# Designing an antibody Fv against an HMA domain-containing protein

The target is an HMA domain-containing protein from Leadbetterella byssophila.

Target sequence: MKEPHPQLPELMQRIIFRTDPPSLLKLETLSIELKNVGISNFDVDFETCEISVVCPHVKSIQQVECALRKAGFKCPRLK

Starting Fv, with heavy and light chains each numbered sequentially: VH: EVQLVESGGGLVQPGGSLRLSCAASGFTFNIHSMSWVRQAPGKGPEWVANIRANGIDIHYVDSVKGRFTISRDNAKNSLYLQMNSLRAEDTAVYYCARGFSNFRILGYWGQGTLVTVSS VL: DIQMTQSPSSLSASVGDRVTVTCRASEFIRNRLNWYQQKPGKAPKVLIYAANQLQSGVPSRFSGSGSGTDFTLTISSLQPEDFATYYCQQGLSYTMTFGQGTKLEIK

Predicted structure:
């Protein structure tokens, strides 16, 4: 069960990846890698294995995917 | 390889002060949220305070507000808890814990330092 | 603050038994429920996070279920090393709160 997401500012986007099953270690590492590219938050749906990132439009989807792969997610797929 | 080592516990009289330290190693300290959690004898854990990596986003349990101050020195990989106006109910083992702020999971804990407040 | 109430406060069981511990939150916390194991003289250790996600290195005999306000930790076949105190903890709010614990003793 997910919280309803807040209304996004005009310059923000939501990027959703379907991934291989997360683990606490992967999620902690993901948090670090996302902070390295200026993204401070993400959310996880453990039932669907979806990772949701809210970030400014200036960030590329490829930067988020790269962070996922550096965190050990092997098959992230943009949803 | 993550290590958290608390120090500074001891016996103190009510109204006294004590400063706890936590030395962190085996991870990049300056990007992680850190917490103090205490456990009174025979009781469950009680979260006391949290400080985010930026050192600005700080929260306390109501019972310690105005008396306890959490701080961190990212250059020294250290977390601190300044405890003033101590009361008997503050008697506990105090743990340093690394949290995962997105889900508020306390994944790594030190072995604790005992604080006894007794007249 | 969100209050967490565990049941039972203690139980006795034998090696090989299936045991169940429950945790109730005073308000809706979604799946933001974590379970910890604590042995005497040691710090708590996370077993399960997000209600049903098994922490790496934790034996598969441990499982979690529930959402909302009612949560369950199950040990399917109790082992000697499982005699400990178990705590639930809500992670919905920054004022993290723990249950009072369930002490699991050997019978």
């Amino acid at each position: 069960m997910k919280e309803p997401h807040p209304q996004l500012p005009e310059l923000m986007q939501r990027i959703i990846f379907r991934t291989d099953p997360p683990s606490l270690l992967k999620l902690e590492t993901l948090s670090i890698e996302l902070k390295n590219v200026g993204i401070s938050n993400f959310d996880v749906d453990f039932e669907t294995c979806e990772i949701s990132v809210v970030c400014p439009h200036v960030k590329s989807i490829q930067q988020v995917e790269c962070a996922l792969r550096k965190a050990g997610f092997k098959c992230p797929r943009l949803k | 390889e993550v290590q958290l080592v608390e120090s500074g516990g001891g016996l103190v009289q009510p109204g006294g002060s004590l400063r706890l330290s936590c030395a962190a190693s085996g991870f990049t300290f300056n990007i992680h949220s850190m917490s103090w959690v205490r456990q009174a004898p025979g009781k469950g854990p009680e979260w006391v305070a949290n400080i985010r990596a930026n050192g600005i986003d700080i929260h306390y349990v109501d019972s310690v507000k105005g008396r306890f101050t959490i701080s961190r020195d990212n250059a020294k990989n250290s977390l601190y808890l300044q405890m003033n106006s101590l009361r008997a109910e503050d008697t506990a083992v105090y743990y340093c814990a690394r949290g995962f702020s997105n889900f508020r999971i306390l994944g790594y804990w030190g072995q604790g330092t005992l604080v006894t407040v007794s007249s | 603050d969100i209050q967490m109430t565990q049941s039972p406060s203690s139980l006795s069981a034998s090696v090989g038994d299936r045991v169940t511990v429950t945790c109730r939150a005073s308000e809706f916390i979604r799946n933001r429920l974590n379970w910890y194991q604590q042995k005497p003289g040691k710090a708590p250790k996370v077993l399960i996070y997000a209600a049903n996600q098994l922490q790496s290195g934790v034996p598969s005999r441990f499982s979690g279920s529930g959402s909302g306000t009612d949560f369950t930790l199950t040990i399917s076949s109790l082992q000697p090393e499982d005699f400990a105190t178990y705590y639930c903890q809500q992670g919905l709010s920054y004022t993290m709160t723990f249950g009072q614990g369930t002490k699991l003793e050997i019978k």

All structures here, and all verdicts on whether a change helps, harms or preserves binding, come from computation rather than measurement.

## 1. Light p.Arg32Tyr and p.Gln53Tyr

With these replacements in CDR-L1 and CDR-L2, the modelled interaction gets stronger, and the mutant becomes the template. Light Gln53 lay against target Phe46; the tyrosine also reaches target Pro21 and Pro22 and hydrogen-bonds to the Phe46 backbone. Light 32 gives up a salt bridge to target Asp43 and only grazes Val44.

The pose shifts, with light Arg30 trading target Glu3 for Asp45 and heavy Asn102 leaving target Phe42. Aromatic rings suit proline surfaces, but neither replacement can be credited separately.

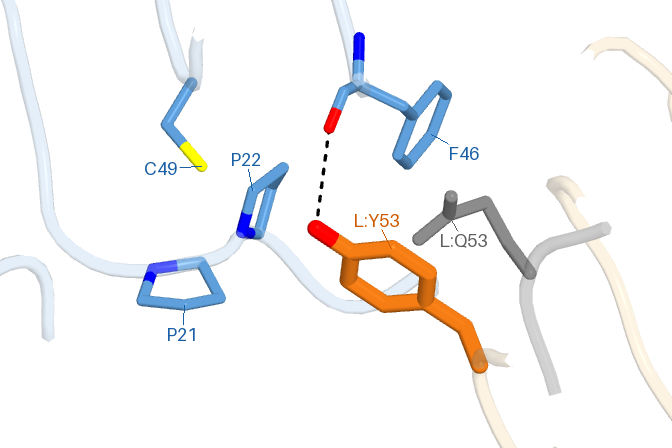
Light p.Gln53Tyr beside target Pro21, Pro22, Phe46 and Cys49, with the old side chain gray, the new one orange and target residues blue. These views use one predicted model apiece and draw its polar contacts as dashes; some don't hold up in repeat predictions, and the text doesn't count them.

## 2. Heavy p.Ser33Trp

This CDR-H1 mutant ranks about level with the template and is set aside. Neither serine nor tryptophan makes steady contact with the target, so the added bulk apparently goes unused.

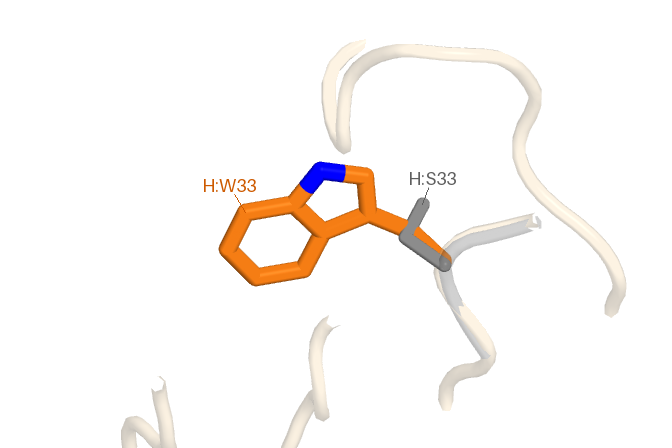
Heavy p.Ser33Trp, with no target residue near enough to draw.

## 3. Heavy p.Asn102Glu and light p.Tyr49Phe

Predicted binding is essentially unchanged, and the template stays. In CDR-H3, heavy Asn102 hydrogen-bonded to target Asp43, whereas glutamate merely brushes Asn41. At light 49, a framework position, phenylalanine loses the hydrogen bond to the target Leu24 backbone but still rests against Ser23, Leu24 and Phe46. The ring probably matters more here than the hydroxyl.

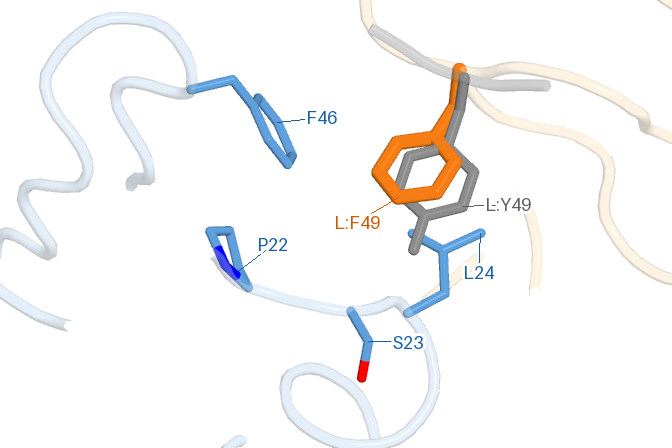
Light p.Tyr49Phe with target Pro22, Ser23, Leu24 and Phe46.

## 4. Heavy p.Phe27His and p.Asn30Asp

These CDR-H1 replacements come out about even in the prediction, and neither is kept. Heavy 27 loses a faint contact with target Glu28, while heavy Asp30 gains a salt bridge to target Lys35. That pairing may barely repay the cost of desolvating its charges, or the histidine may offset it.

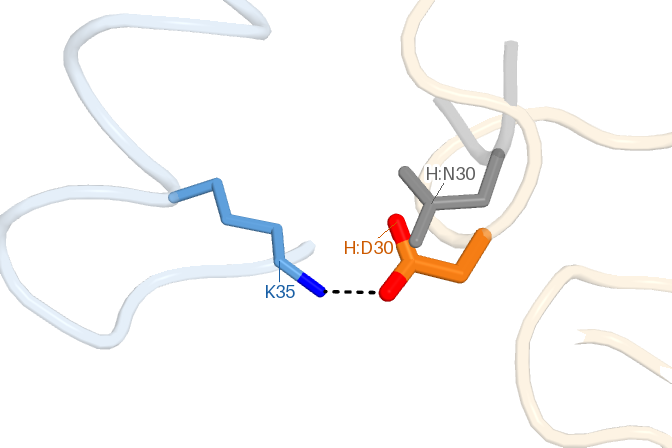
Heavy p.Asn30Asp beside target Lys35.

## 5. Light p.Tyr49Arg

The mutant is predicted to bind far more weakly and is dropped. The tyrosine covered target Ser23, Leu24 and Phe46 and bonded to the Leu24 backbone. With arginine, the complex cannot be placed reliably, so its contacts are unknown. A flexible, charged side chain is presumably a poor substitute for a ring on this largely hydrophobic patch.

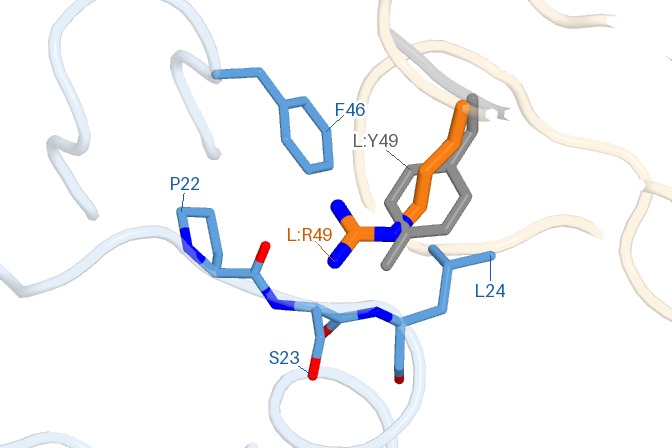
Light p.Tyr49Arg laid onto the template's pose, with target Pro22, Ser23, Leu24 and Phe46.

## 6. Heavy p.Asn102Tyr and light p.Arg30Glu

This pair ranks far lower, leaving the template in place. Heavy Asn102 had bonded to target Asp43, and light Arg30, in CDR-L1, had formed salt bridges with target Asp45 and Glu47. No trustworthy pose emerges for the mutant. Glutamate would plausibly be repelled by that acidic stretch, although crowding by the tyrosine could also contribute.

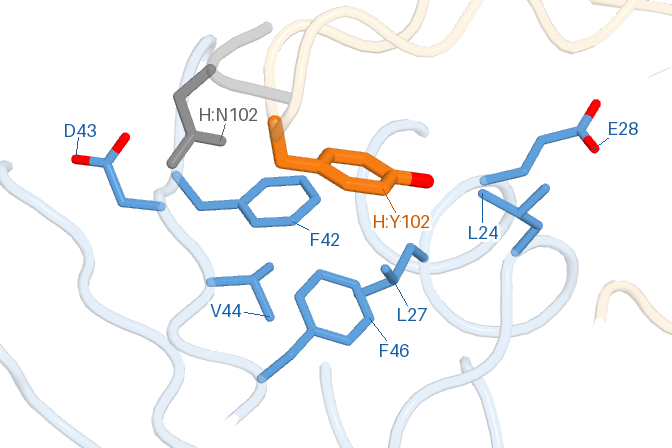
Heavy p.Asn102Tyr with target residues including Phe42, Asp43, Val44 and Phe46.

## 7. Heavy p.Asp57Glu

Lengthening this CDR-H2 side chain leaves the modelled interaction much as it was, and the replacement is not retained. The charge is conserved, and neither residue engages the target consistently.

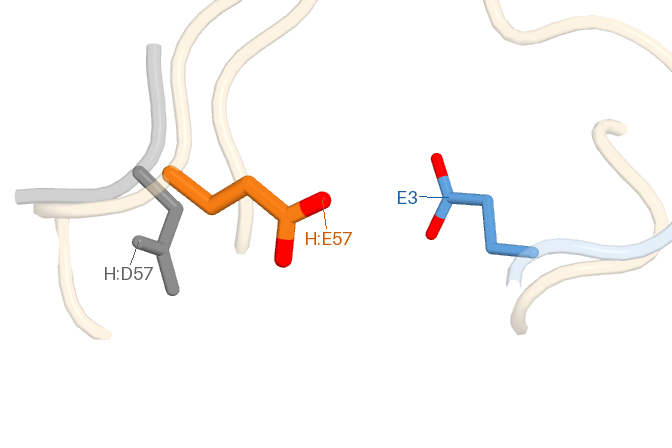
Heavy p.Asp57Glu with target Glu3.

## 8. Heavy p.Ile31Tyr and p.Arg98Gln

The mutant comes out behind in the prediction and is discarded. In CDR-H1, heavy Ile31 sat against Ser31, Ile32 and Lys35 on the target helix. Tyrosine keeps target Ser31 and extends to Ser40, Asn41 and Phe42, bonding to the Phe42 backbone. In CDR-H3, heavy 98 loses its salt bridge to target Glu28 and finds no steady partner. That loss may outweigh the tyrosine's new contacts, though the effects cannot be separated.

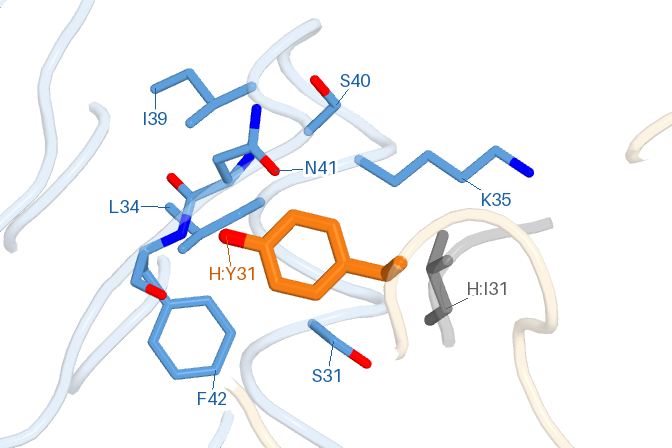
Heavy p.Ile31Tyr with target residues including Ser31, Lys35, Ser40, Asn41 and Phe42.

## 9. Heavy p.Phe103Tyr

This CDR-H3 mutant is predicted to bind far more tightly and becomes the template. Phenylalanine only skimmed target Val44, while tyrosine settles against Val44 and Phe46 and hydrogen-bonds to the Phe46 backbone. Neighbouring heavy Asn102 also gains a bond to the target Val44 backbone. The hydroxyl seems to anchor the ring, seating the loop along the target strand.

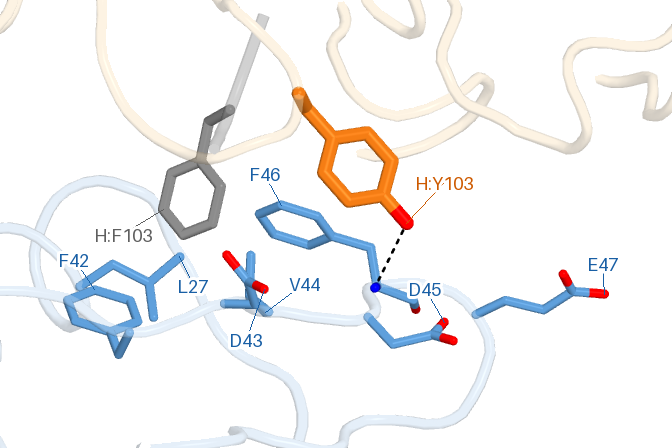
Heavy p.Phe103Tyr with target Leu27 and the stretch from Phe42 to Glu47.

## 10. Light p.Asn31Gln and p.Tyr49Trp

Here the modelled interaction gets weaker, so the template stands. In CDR-L1, light Gln31 makes fuller contact with target Glu47 than asparagine did. Light Trp49 still covers target Leu24 and Phe46 but lacks the backbone hydrogen bond. Elsewhere, light Tyr53 leaves target Pro22, and heavy Phe100 exchanges target Ser31 and Phe42 for Leu24. Since light Phe49 lost the same bond without evident cost, tryptophan's bulk is a likelier cause, though the glutamine cannot be excluded.

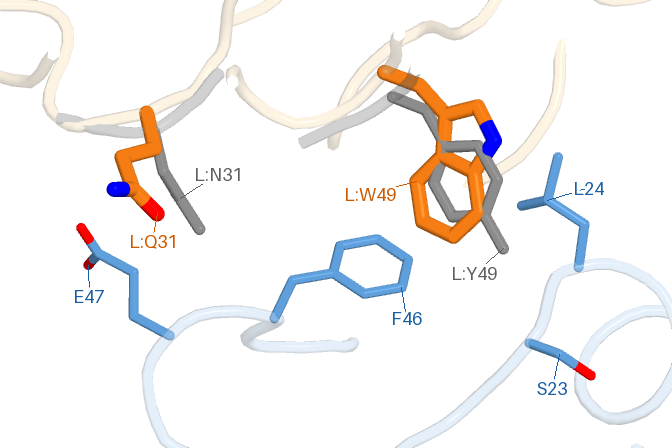
Light p.Tyr49Trp and p.Asn31Gln with target Ser23, Leu24, Phe46 and Glu47.

## 11. Heavy p.His32Phe and p.Ser101Thr

Together these rank higher, and both enter the template. In CDR-H1, heavy Phe32 stays against target Glu28 without histidine's hydrogen bond. In CDR-H3, heavy Thr101 leans on target Val44, which serine scarcely reached. Heavy Ile31 also regains target Lys35, and heavy Phe100 gains target Leu24 while leaving Ser31. Snugger nonpolar packing could explain the gain, with either replacement or both responsible.

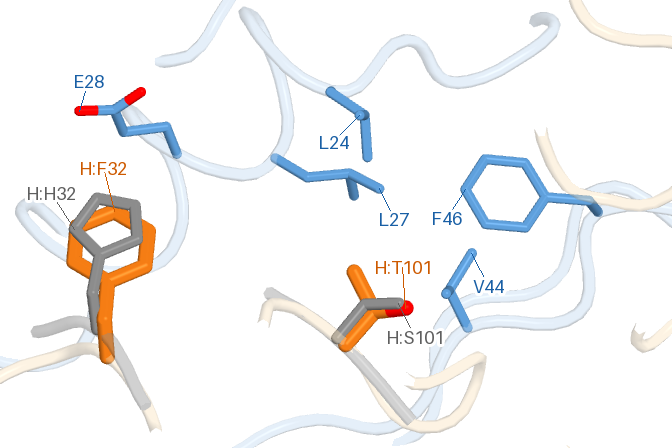
Heavy p.Ser101Thr and p.His32Phe with target Leu24, Leu27, Glu28, Val44 and Phe46.

## 12. Heavy p.Tyr103Phe and light p.Tyr49Leu

The prediction puts this mutant far behind, and it goes no further. Heavy Phe103 touches target Leu27, Phe42, Val44 and Phe46 but loses the backbone bond. Light Leu49 meets target Ser23 and Phe46 while letting go of Leu24. The pose shifts, and target Val44 loses its contact with heavy Thr101 and its bond to heavy Asn102. This fits an anchoring role for the heavy Tyr103 hydroxyl, although removing the light-chain ring may add to the damage.

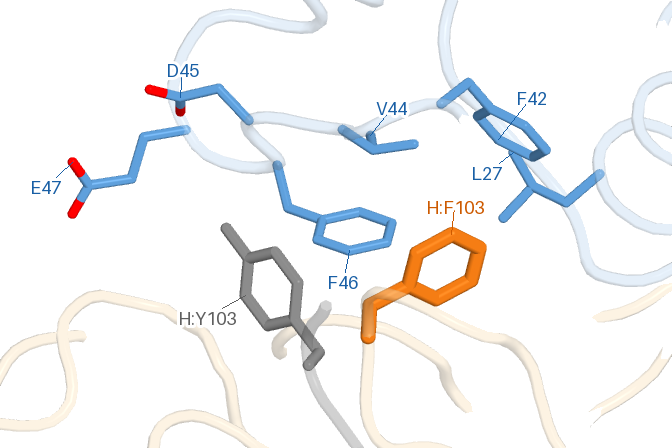
Heavy p.Tyr103Phe with target residues including Leu27, Phe42, Val44 and Phe46.

## 13. Heavy p.Asn54Glu and light p.Tyr53Leu

The ranking hardly moves, and the template is retained. Heavy 54, previously unengaged in CDR-H2, now hydrogen-bonds to target Ser40. Light Leu53 remains against target Phe46 but loses Pro22 and the backbone bond. Either the gain and losses cancel, or none carries much weight.

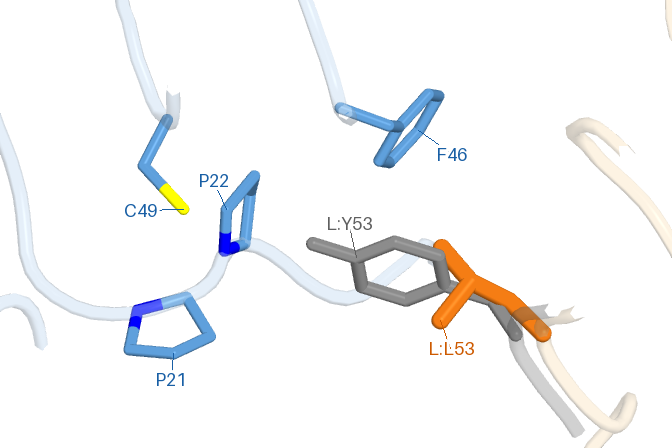
Light p.Tyr53Leu with target Pro21, Pro22, Phe46 and Cys49.

## 14. Light p.Tyr53Asn

Predicted binding holds roughly steady, and the template keeps its tyrosine. Asparagine makes only glancing contact with target Phe46, giving up Pro22 and the backbone bond, so the contacts do not explain the tie. They appear dispensable in this template, hinting that the first mutant's gain owed something to light 32 or the shifted pose.

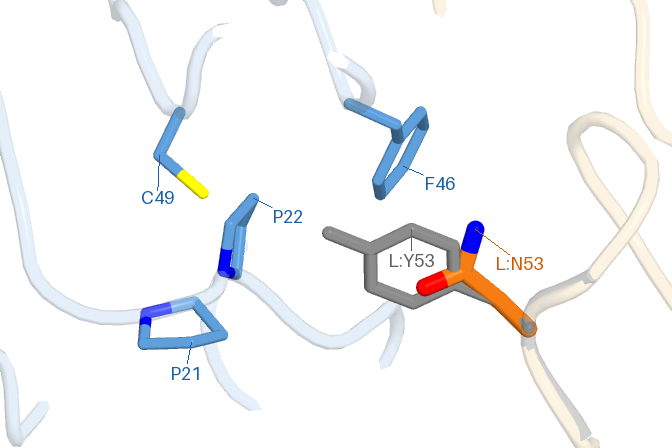
Light p.Tyr53Asn with target Pro21, Pro22, Phe46 and Cys49.

## 15. Heavy p.Ile31Glu and p.Tyr103Gln

The modelled interaction becomes far weaker, and neither replacement is kept. Heavy Glu31 preserves isoleucine's contact with target Lys35, adding a salt bridge to it and a hydrogen bond to target Ser31. Heavy Gln103 still meets target Phe46 but loses Val44 and the backbone bond. Losing the tyrosine is the likelier cause, given the other mutants at heavy 103.

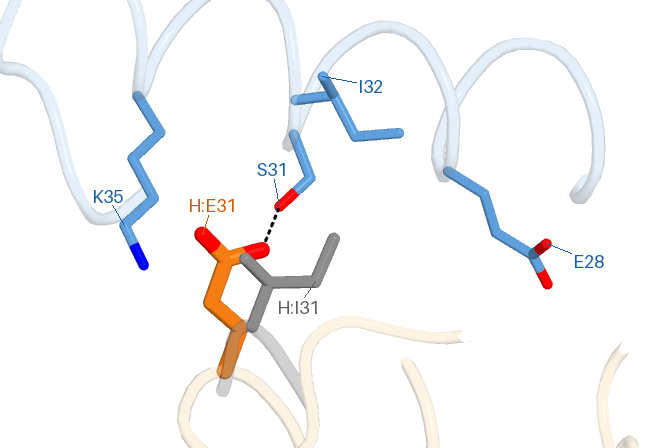
Heavy p.Ile31Glu with target Glu28, Ser31, Ile32 and Lys35.

## The final design and what the target wants

The best design is mutant 11, which ranks far higher than the start and has a confidently predicted interface. It carries light p.Arg32Tyr and p.Gln53Tyr with heavy p.His32Phe, p.Ser101Thr and p.Phe103Tyr.

Final sequence: VH: EVQLVESGGGLVQPGGSLRLSCAASGFTFNIFSMSWVRQAPGKGPEWVANIRANGIDIHYVDSVKGRFTISRDNAKNSLYLQMNSLRAEDTAVYYCARGFTNYRILGYWGQGTLVTVSS VL: DIQMTQSPSSLSASVGDRVTVTCRASEFIRNYLNWYQQKPGKAPKVLIYAANYLQSGVPSRFSGSGSGTDFTLTISSLQPEDFATYYCQQGLSYTMTFGQGTKLEIK

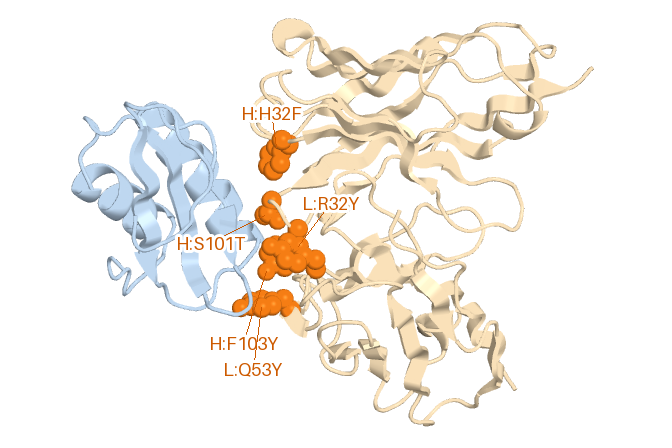
The final complex, with the target pale blue, the binder pale orange and side chains that differ from the start as orange spheres.

The predictions favor aromatic cover for the target's hydrophobic surface of Leu24, Leu27, Phe42, Val44 and Phe46. The clearest preferences are tyrosine at heavy 103, bonded to the target backbone, and a ring the size of tyrosine or phenylalanine at light 49. Heavy Phe100 and Ile105 and light Ala50 share that surface but were never varied. Heavy Phe32 and Thr101 are favored as a pair.

Around this core, the predictions appear to favor positive charges facing the target's acids: heavy Arg98 at Glu28, and light Arg30 at Asp45 and Glu47. Both inferences rest on double mutants. Light 53 tolerates smaller side chains, and the replacements at heavy 33 and 57 offer no predicted gain. The changes to avoid are arginine at light 49 and loss of heavy Tyr103, and probably also tryptophan or leucine at light 49 and loss of either salt-bridging arginine.